User: How can a small helical binder cover a greasy patch of protein surface while accommodating the charged side chains and exposed backbone around it?

Model: That is the problem on the anti-sigma factor antagonist from Desulfocurvibacter africanus, where leucines, isoleucines and a phenylalanine lie among serines, acids and bases. All structures and binding effects discussed here are computed, not measured.

User: Here is the target: MDMEDRKENGRLVIRVSGRLDSATAPRFEERLMAAISGGEKRIAVNFESLEYISSAGLRVLLKAARELKTAGGGLALCCMRDYIREVFDLSGFVSIIPVVATEGEALNKIG

And the starting minibinder: PPPAPDDDARRARLLRQIRRGQNRFLRRLLNEGADDEEFKAAARQLKRLFKEFARVARRLGDGPRARIARFLIQFVDPYV

Backbone model:
């Protein structure tokens, strides 16, 4: 699993590649929590190159969404491949975290 | 086993039940970190619904959704 960060007009964009499973989810969680502790309130996660997500990965996203909501900000996810999108559709996560087609849309959603 | 005549309707009904249960469950989990008996009962209900959905999806030849439903049983299981 690889992660690349950048800032876009005061918003953090993280691109995640590979697999979010029980072996890699702790690194993703550490990165998100460090960003939130450092004051980031608006985060977009680009899943264009994400190949797999486990229940551990879903829990990290839920925690980040909770923390960002508490901080008055938000989380949005984008660019999911078909299988990944089906996980979010069937799990119902689309009802609590914005899932959109593009990074631009994600940035718009988080303000 | 082959699809039954009502499996399409059963899948649609199960999906509606899952969506209603998920809205309560995920909203509680996102906002409150709940662990009371009402929350656990909602988790048990979702687990039952995902099990039945996986069986119906498999009968309909929807392997990808059957696999996702079984995966979501694992997601819900710590809260039961």
């Amino acid at each position: 699993m690889d992660m690349e960060d950048r800032k876009e007009n005061g918003r953090l964009v993280i691109r995640v590649s590979g697999r979010l499973d029980s072996a890699t989810a702790p690194r993703f969680e550490e990165r998100l929590m460090a960003a939130i502790s450092g004051g980031e309130k608006r985060i977009a996660v680009n899943f264009e190159s994400l190949e797999y997500i486990s229940s551990a990965g879903l829990r990290v996203l839920l925690k980040a969404a909770r923390e960002l909501k508490t901080a008055g900000g938000g989380l949005a996810l984008c660019c999911m491949r078909d299988y990944i999108r089906e996980v979010f559709d069937l799990s119902g996560f689309v009802s609590i975290i914005p899932v959109v087609a593009t990074e631009g849309e994600a940035l718009n959603k988080i303000g | 086993p082959p699809p039954a005549p009502d499996d399409d309707a059963r899948r649609a009904r199960l999906l509606r039940q899952i969506r209603r249960g998920q809205n309560r469950f995920l909203r509680r989990l996102l906002n409150e970190g709940a662990d009371d008996e009402e929350f656990k009962a909602a988790a048990r209900q979702l687990k039952r619904l995902f099990k039945e959905f996986a069986r119906v999806a498999r009968r309909l030849g929807d392997g990808p959704r059957a696999r996702i439903a079984r995966f979501l049983i694992q997601f819900v299981d710590p809260y039961v």

Each trial alters the best binder so far, the reference. What does Leu26 to Phe do?

Model: Computed binding goes down. Leu26, on the binder's first helix, rests against target Gly92, Phe93 and Ile96. The ring also reaches Ser91, but binder Leu30 loses target Ala65, suggesting that the bulk displaces a neighbor.

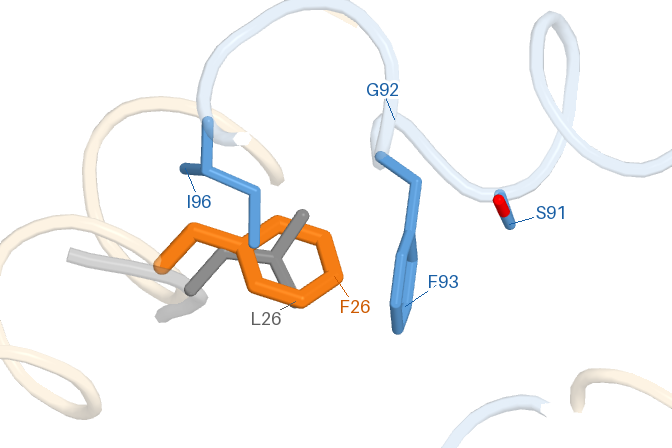
Leu26 to Phe beside target Ser91, Gly92, Phe93 and Ile96, with the old side chain gray, the new orange and the target blue. In every panel, a dashed line is a polar contact in that particular model; some don't hold up in repeat predictions, and the text doesn't count them.

User: And Arg65 to His, on the third helix?

Model: The modelled interaction gets weaker. Arg65 forms a salt bridge with target Glu86, whereas histidine, shorter and mostly neutral, only grazes target Leu90. Losing the charge pair is the likely cost.

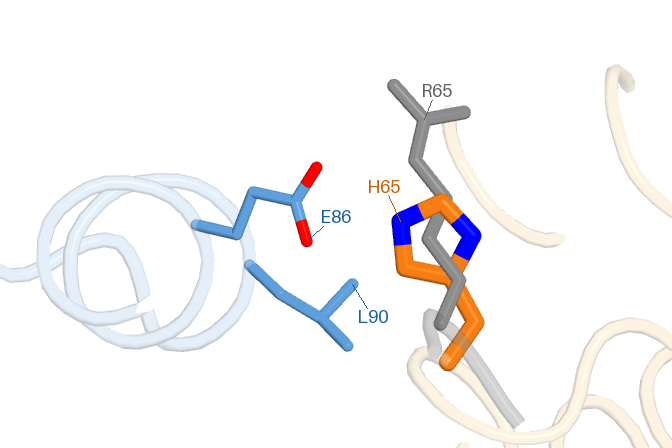
Arg65 to His near target Glu86 and Leu90.

User: What about Leu26 to Thr, Pro64 to Asp and Arg67 to Gln together?

Model: This comes out ahead in the prediction and becomes the reference. Thr26 keeps leucine's contacts and adds a hydrogen bond to the backbone of target Ser91. On the third helix, Asp64 leans against target Tyr83 and Gln67 brushes it, where neither predecessor had a lasting contact. No single change can take the credit.

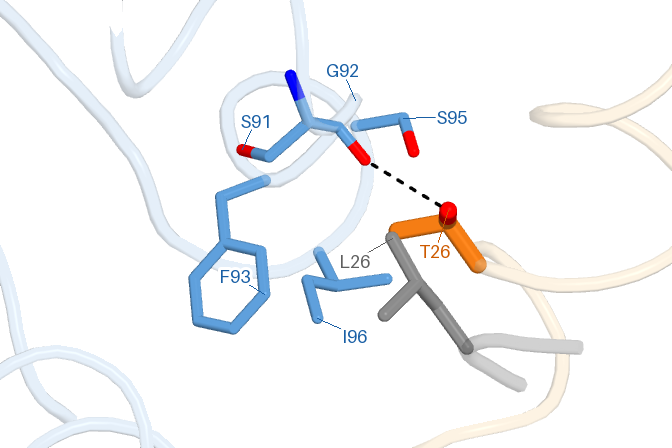
Leu26 to Thr beside target Ser91, Gly92, Phe93 and Ile96.

User: How does Leu29 to Val fare?

Model: Computed binding goes down sharply. From the first helix, Leu29 touches target Leu62, Phe93 and Ile96, and its backbone hydrogen-bonds to Arg66. Valine retains only Leu62, and binder Thr26 loses its hydrogen bond. Valine is probably too short, and it suits helices less well.

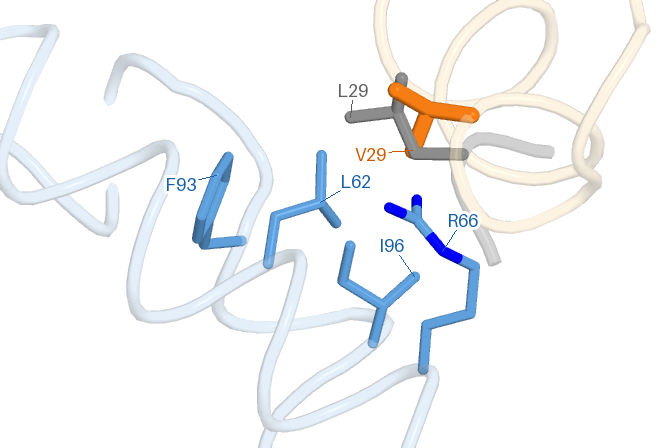
Leu29 to Val among target Leu62, Arg66, Phe93 and Ile96.

User: Suppose we combine Ile18 to Arg, Phe53 to Lys and Leu72 to Ile?

Model: That is predicted to destabilize the complex severely, leaving no reliable placement for the binder. The original residues, one from each helix, all meet target Leu90, Ile18 only lightly. Bringing charges to this greasy spot may be responsible, but the changes cannot be separated.

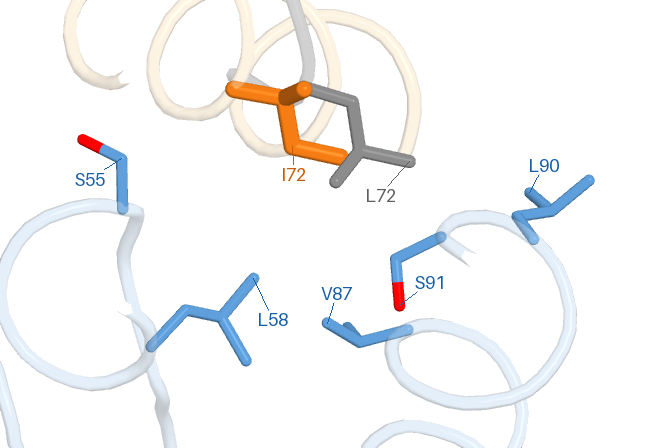
Leu72 to Ile near target Val87, Leu90 and Ser91, with the variant laid onto the reference pose.

User: What about Leu72 to Gly alone?

Model: It is predicted to be highly damaging. Leu72 sits against target Leu90 and Ser91, while glycine makes no lasting contact. Binder Phe53 also leaves Leu90, and Thr26 loses its hydrogen bond. Glycine probably opens a cavity and loosens the third helix.

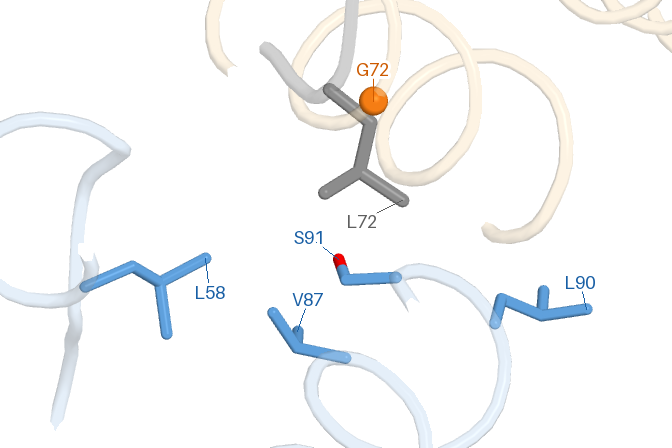
Leu72 to Gly near target Leu90 and Ser91.

User: And Asn31 to Ser, Gln67 to Arg and Tyr79 to Leu?

Model: The modelled interaction gets much weaker, and the binder's position becomes uncertain. The original residues only skim target Lys69, Tyr83 and Leu62, respectively, so their contacts do not explain so large a loss.

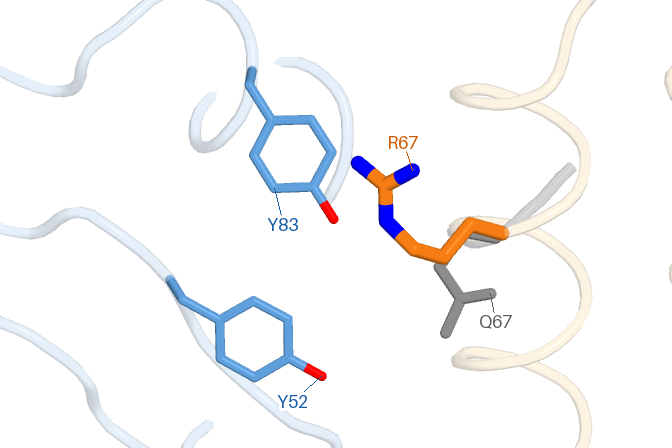
Gln67 to Arg near target Tyr52 and Tyr83.

User: What happens with Phe71 to Thr?

Model: Computed binding goes up, giving a new reference. On the third helix, Phe71 touches target Ser54, Ser55, Leu58 and Val87, while threonine keeps just Ser54. Lost contacts cannot themselves explain a gain, but a small polar side chain may fit this serine-rich edge more comfortably.

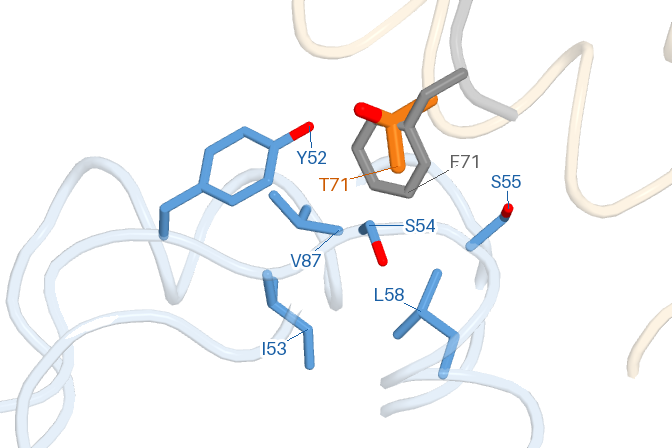
Phe71 to Thr beside target Ser54, Ser55, Leu58 and Val87.

User: How about Ala4 to Ser, Leu30 to Phe and Gln74 to Ala?

Model: The trial comes out behind in the prediction. Loop position 4 stays clear of the target. Phe30 adds target Leu62 and Lys69 to leucine's Ala65, Arg66 and Ile96, and Ala74's backbone hydrogen-bonds to target Arg59, which Gln74 only brushed. However, binder Leu29 loses Phe93 and Ile96. The ring may crowd it, though that effect is not isolated.

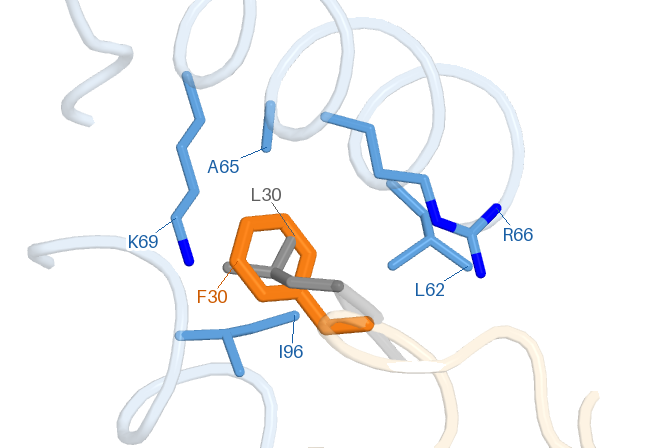
Leu30 to Phe among target Leu62, Ala65, Arg66, Lys69 and Ile96.

User: And Leu29 to Phe?

Model: This is predicted to destabilize the complex. The ring keeps target Leu62 but lies toward Lys63 and Arg66, leaving Phe93 and Ile96. Binder Gln22 and Thr26 each lose a hydrogen bond to the target backbone. Given the valine result, leucine's shape seems to matter beyond its greasiness.

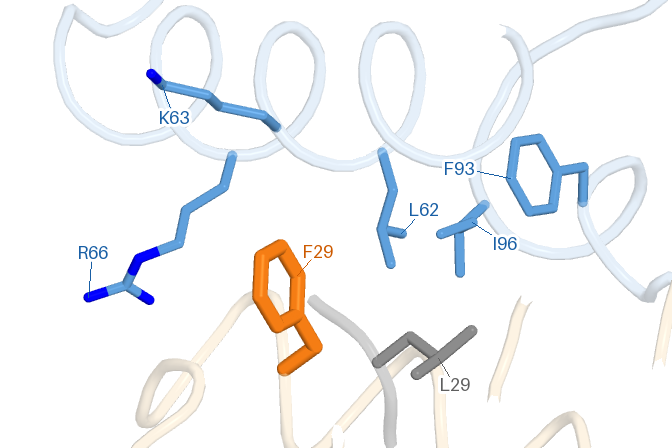
Leu29 to Phe near target Leu62, Lys63, Arg66, Phe93 and Ile96.

User: Does reversing a charge, Glu32 to Arg, matter?

Model: Computed binding stays about level, so the reference stands. Neither residue in this loop engages the target steadily. Binder Thr26 switches its hydrogen bond from target Ser91 to Ser95, at no evident cost.

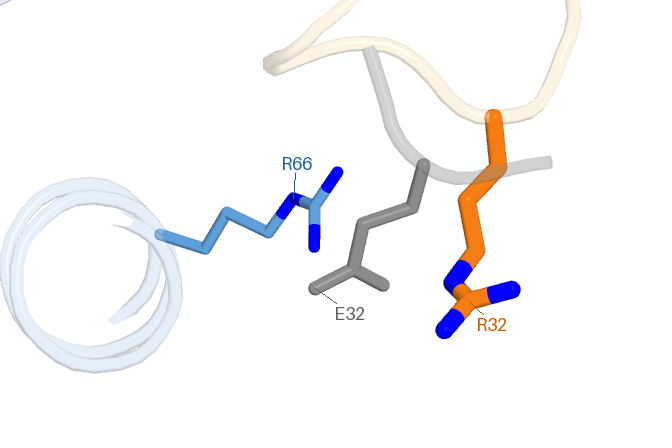
Glu32 to Arg near target Arg66.

User: What of Leu29 to Glu, Leu30 to Glu and Asp64 to Asn?

Model: They come out far behind in the prediction. Glu29 and Glu30 form salt bridges with target Arg66 and Lys69, but give up the leucines' nonpolar contacts, including Leu62 and Ile96. Asn64 still meets target Tyr83. Exposed charge pairs probably cannot repay the lost burial, although the changes are judged together.

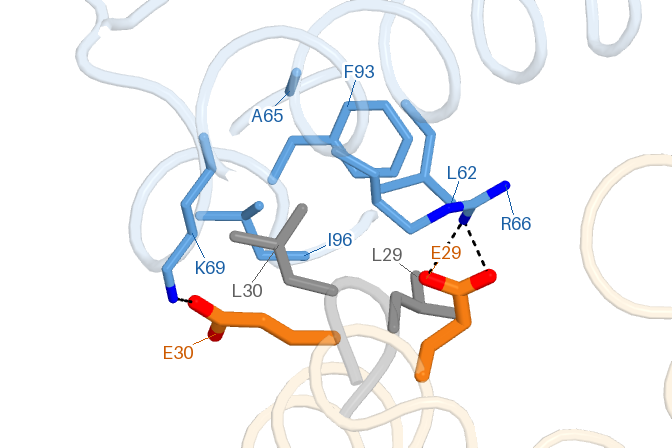
Leu29 to Glu and Leu30 to Glu near target Leu62, Arg66, Lys69 and Ile96.

User: And Asn23 to Thr?

Model: It is predicted to be tolerated, with no clear gain, and is not kept. Neither side chain has a lasting target contact from this spot on the first helix, which probably explains the indifference.

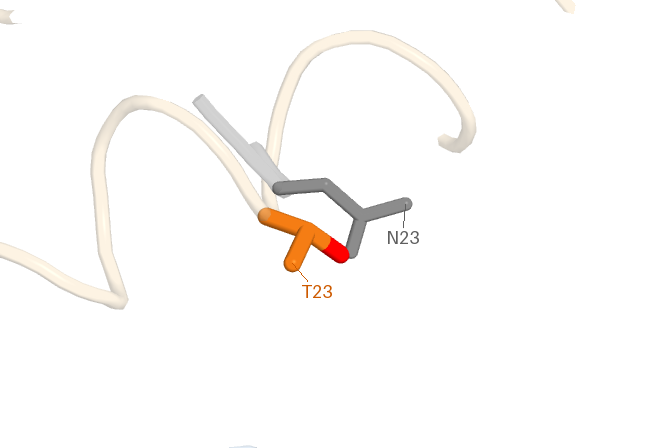
Asn23 to Thr, with no target residue close enough to draw.

User: What does Gln22 to Met do?

Model: The modelled interaction gets stronger, and this becomes the reference. Gln22 hydrogen-bonds to the backbone of target Asp89 and Leu90. Methionine gives up those bonds and settles against Leu90 and Ser91. Along the same helix, binder Leu15 and Arg19 also reach Leu90, although Leu29 loses target Phe93 and Ile96. Nonpolar cover for Leu90 seems worth more than the bonds.

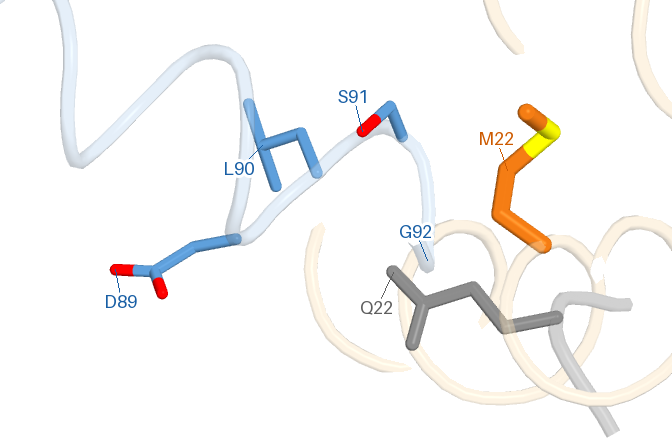
Gln22 to Met beside target Asp89, Leu90, Ser91 and Gly92.

User: How about Leu15 to Met, Arg27 to Lys and Glu32 to Ile?

Model: Computed binding hardly moves, and the reference stays. Met15 keeps target Leu90, and Lys27 keeps Ser95 and Ile96, as expected of conservative swaps. Ile32 newly touches target Arg66, without evident benefit.

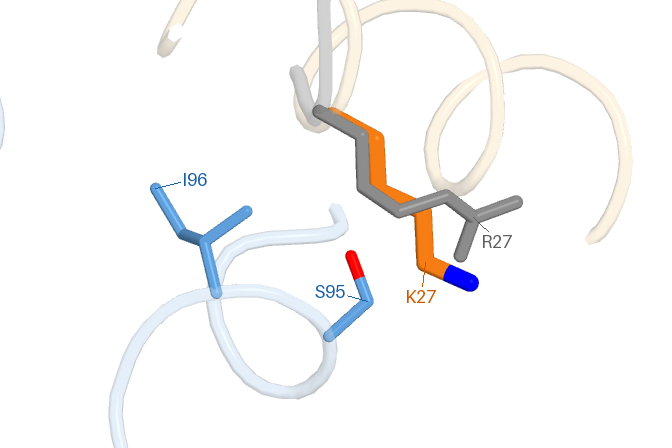
Arg27 to Lys beside target Ser95 and Ile96.

User: And Glu32 to Arg, now with Met22 present?

Model: It is again predicted to be tolerated, and the reference is unchanged. Unlike the glutamate, Arg32 lies against target Arg66. Water around this loop may soften the repulsion between their like charges.

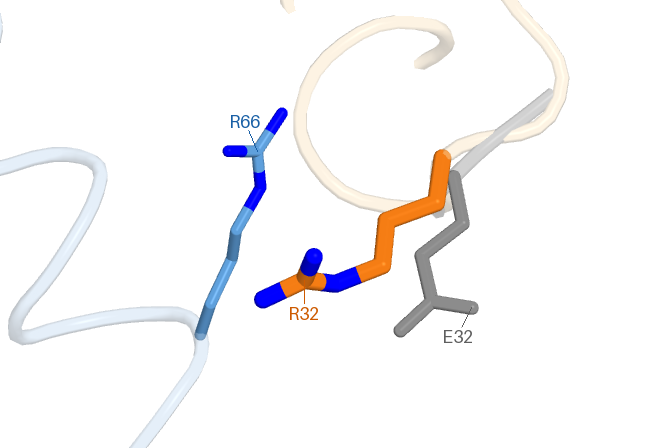
Glu32 to Arg beside target Arg66.

User: Which design is best overall?

Model: The one carrying Met22, Thr26, Asp64, Gln67 and Thr71. It comes out far ahead of the start in the prediction, with a confidently modelled interface.

Its sequence is: PPPAPDDDARRARLLRQIRRGMNRFTRRLLNEGADDEEFKAAARQLKRLFKEFARVARRLGDGDRAQIARTLIQFVDPYV

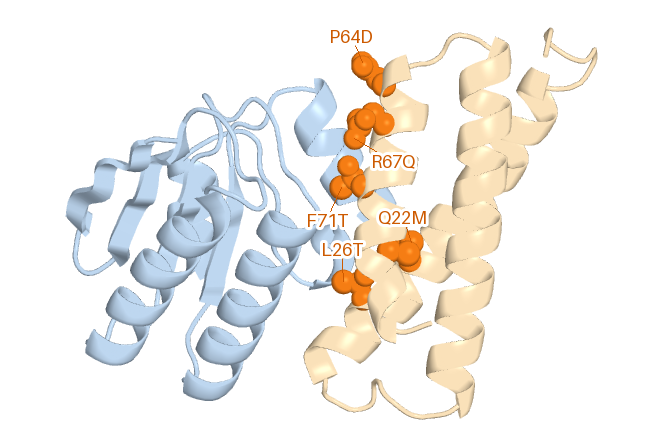
The final complex, with the target pale blue, the binder pale orange and side chains that differ from the start as orange spheres.

User: So what does this target want from a binder?

Model: The predictions favor well-fitted nonpolar cover from the first and third helices. Around target Leu90 and Ser91, that means methionine at binder position 22 and leucine at 72. Leucines at 29 and 30 cover the target's Leu62 and Ile96 region. Binder Ile68 and Phe75 also line the interface, though no trial changes them.

At the edges, the predictions favor arginine at 65 opposite target Glu86 and a small threonine at 71 beside target Ser54. Thr26 suits the target backbone at Ser91, but its benefit appears only alongside Asp64 and Gln67. Positions 23 and 32 accept the alternatives tried.

They disfavor phenylalanine at 26, 29 or 71, shortening Leu29 or Leu72, and probably any exchange of nonpolar contacts for charges. Extra contacts alone do not ensure stronger predicted binding.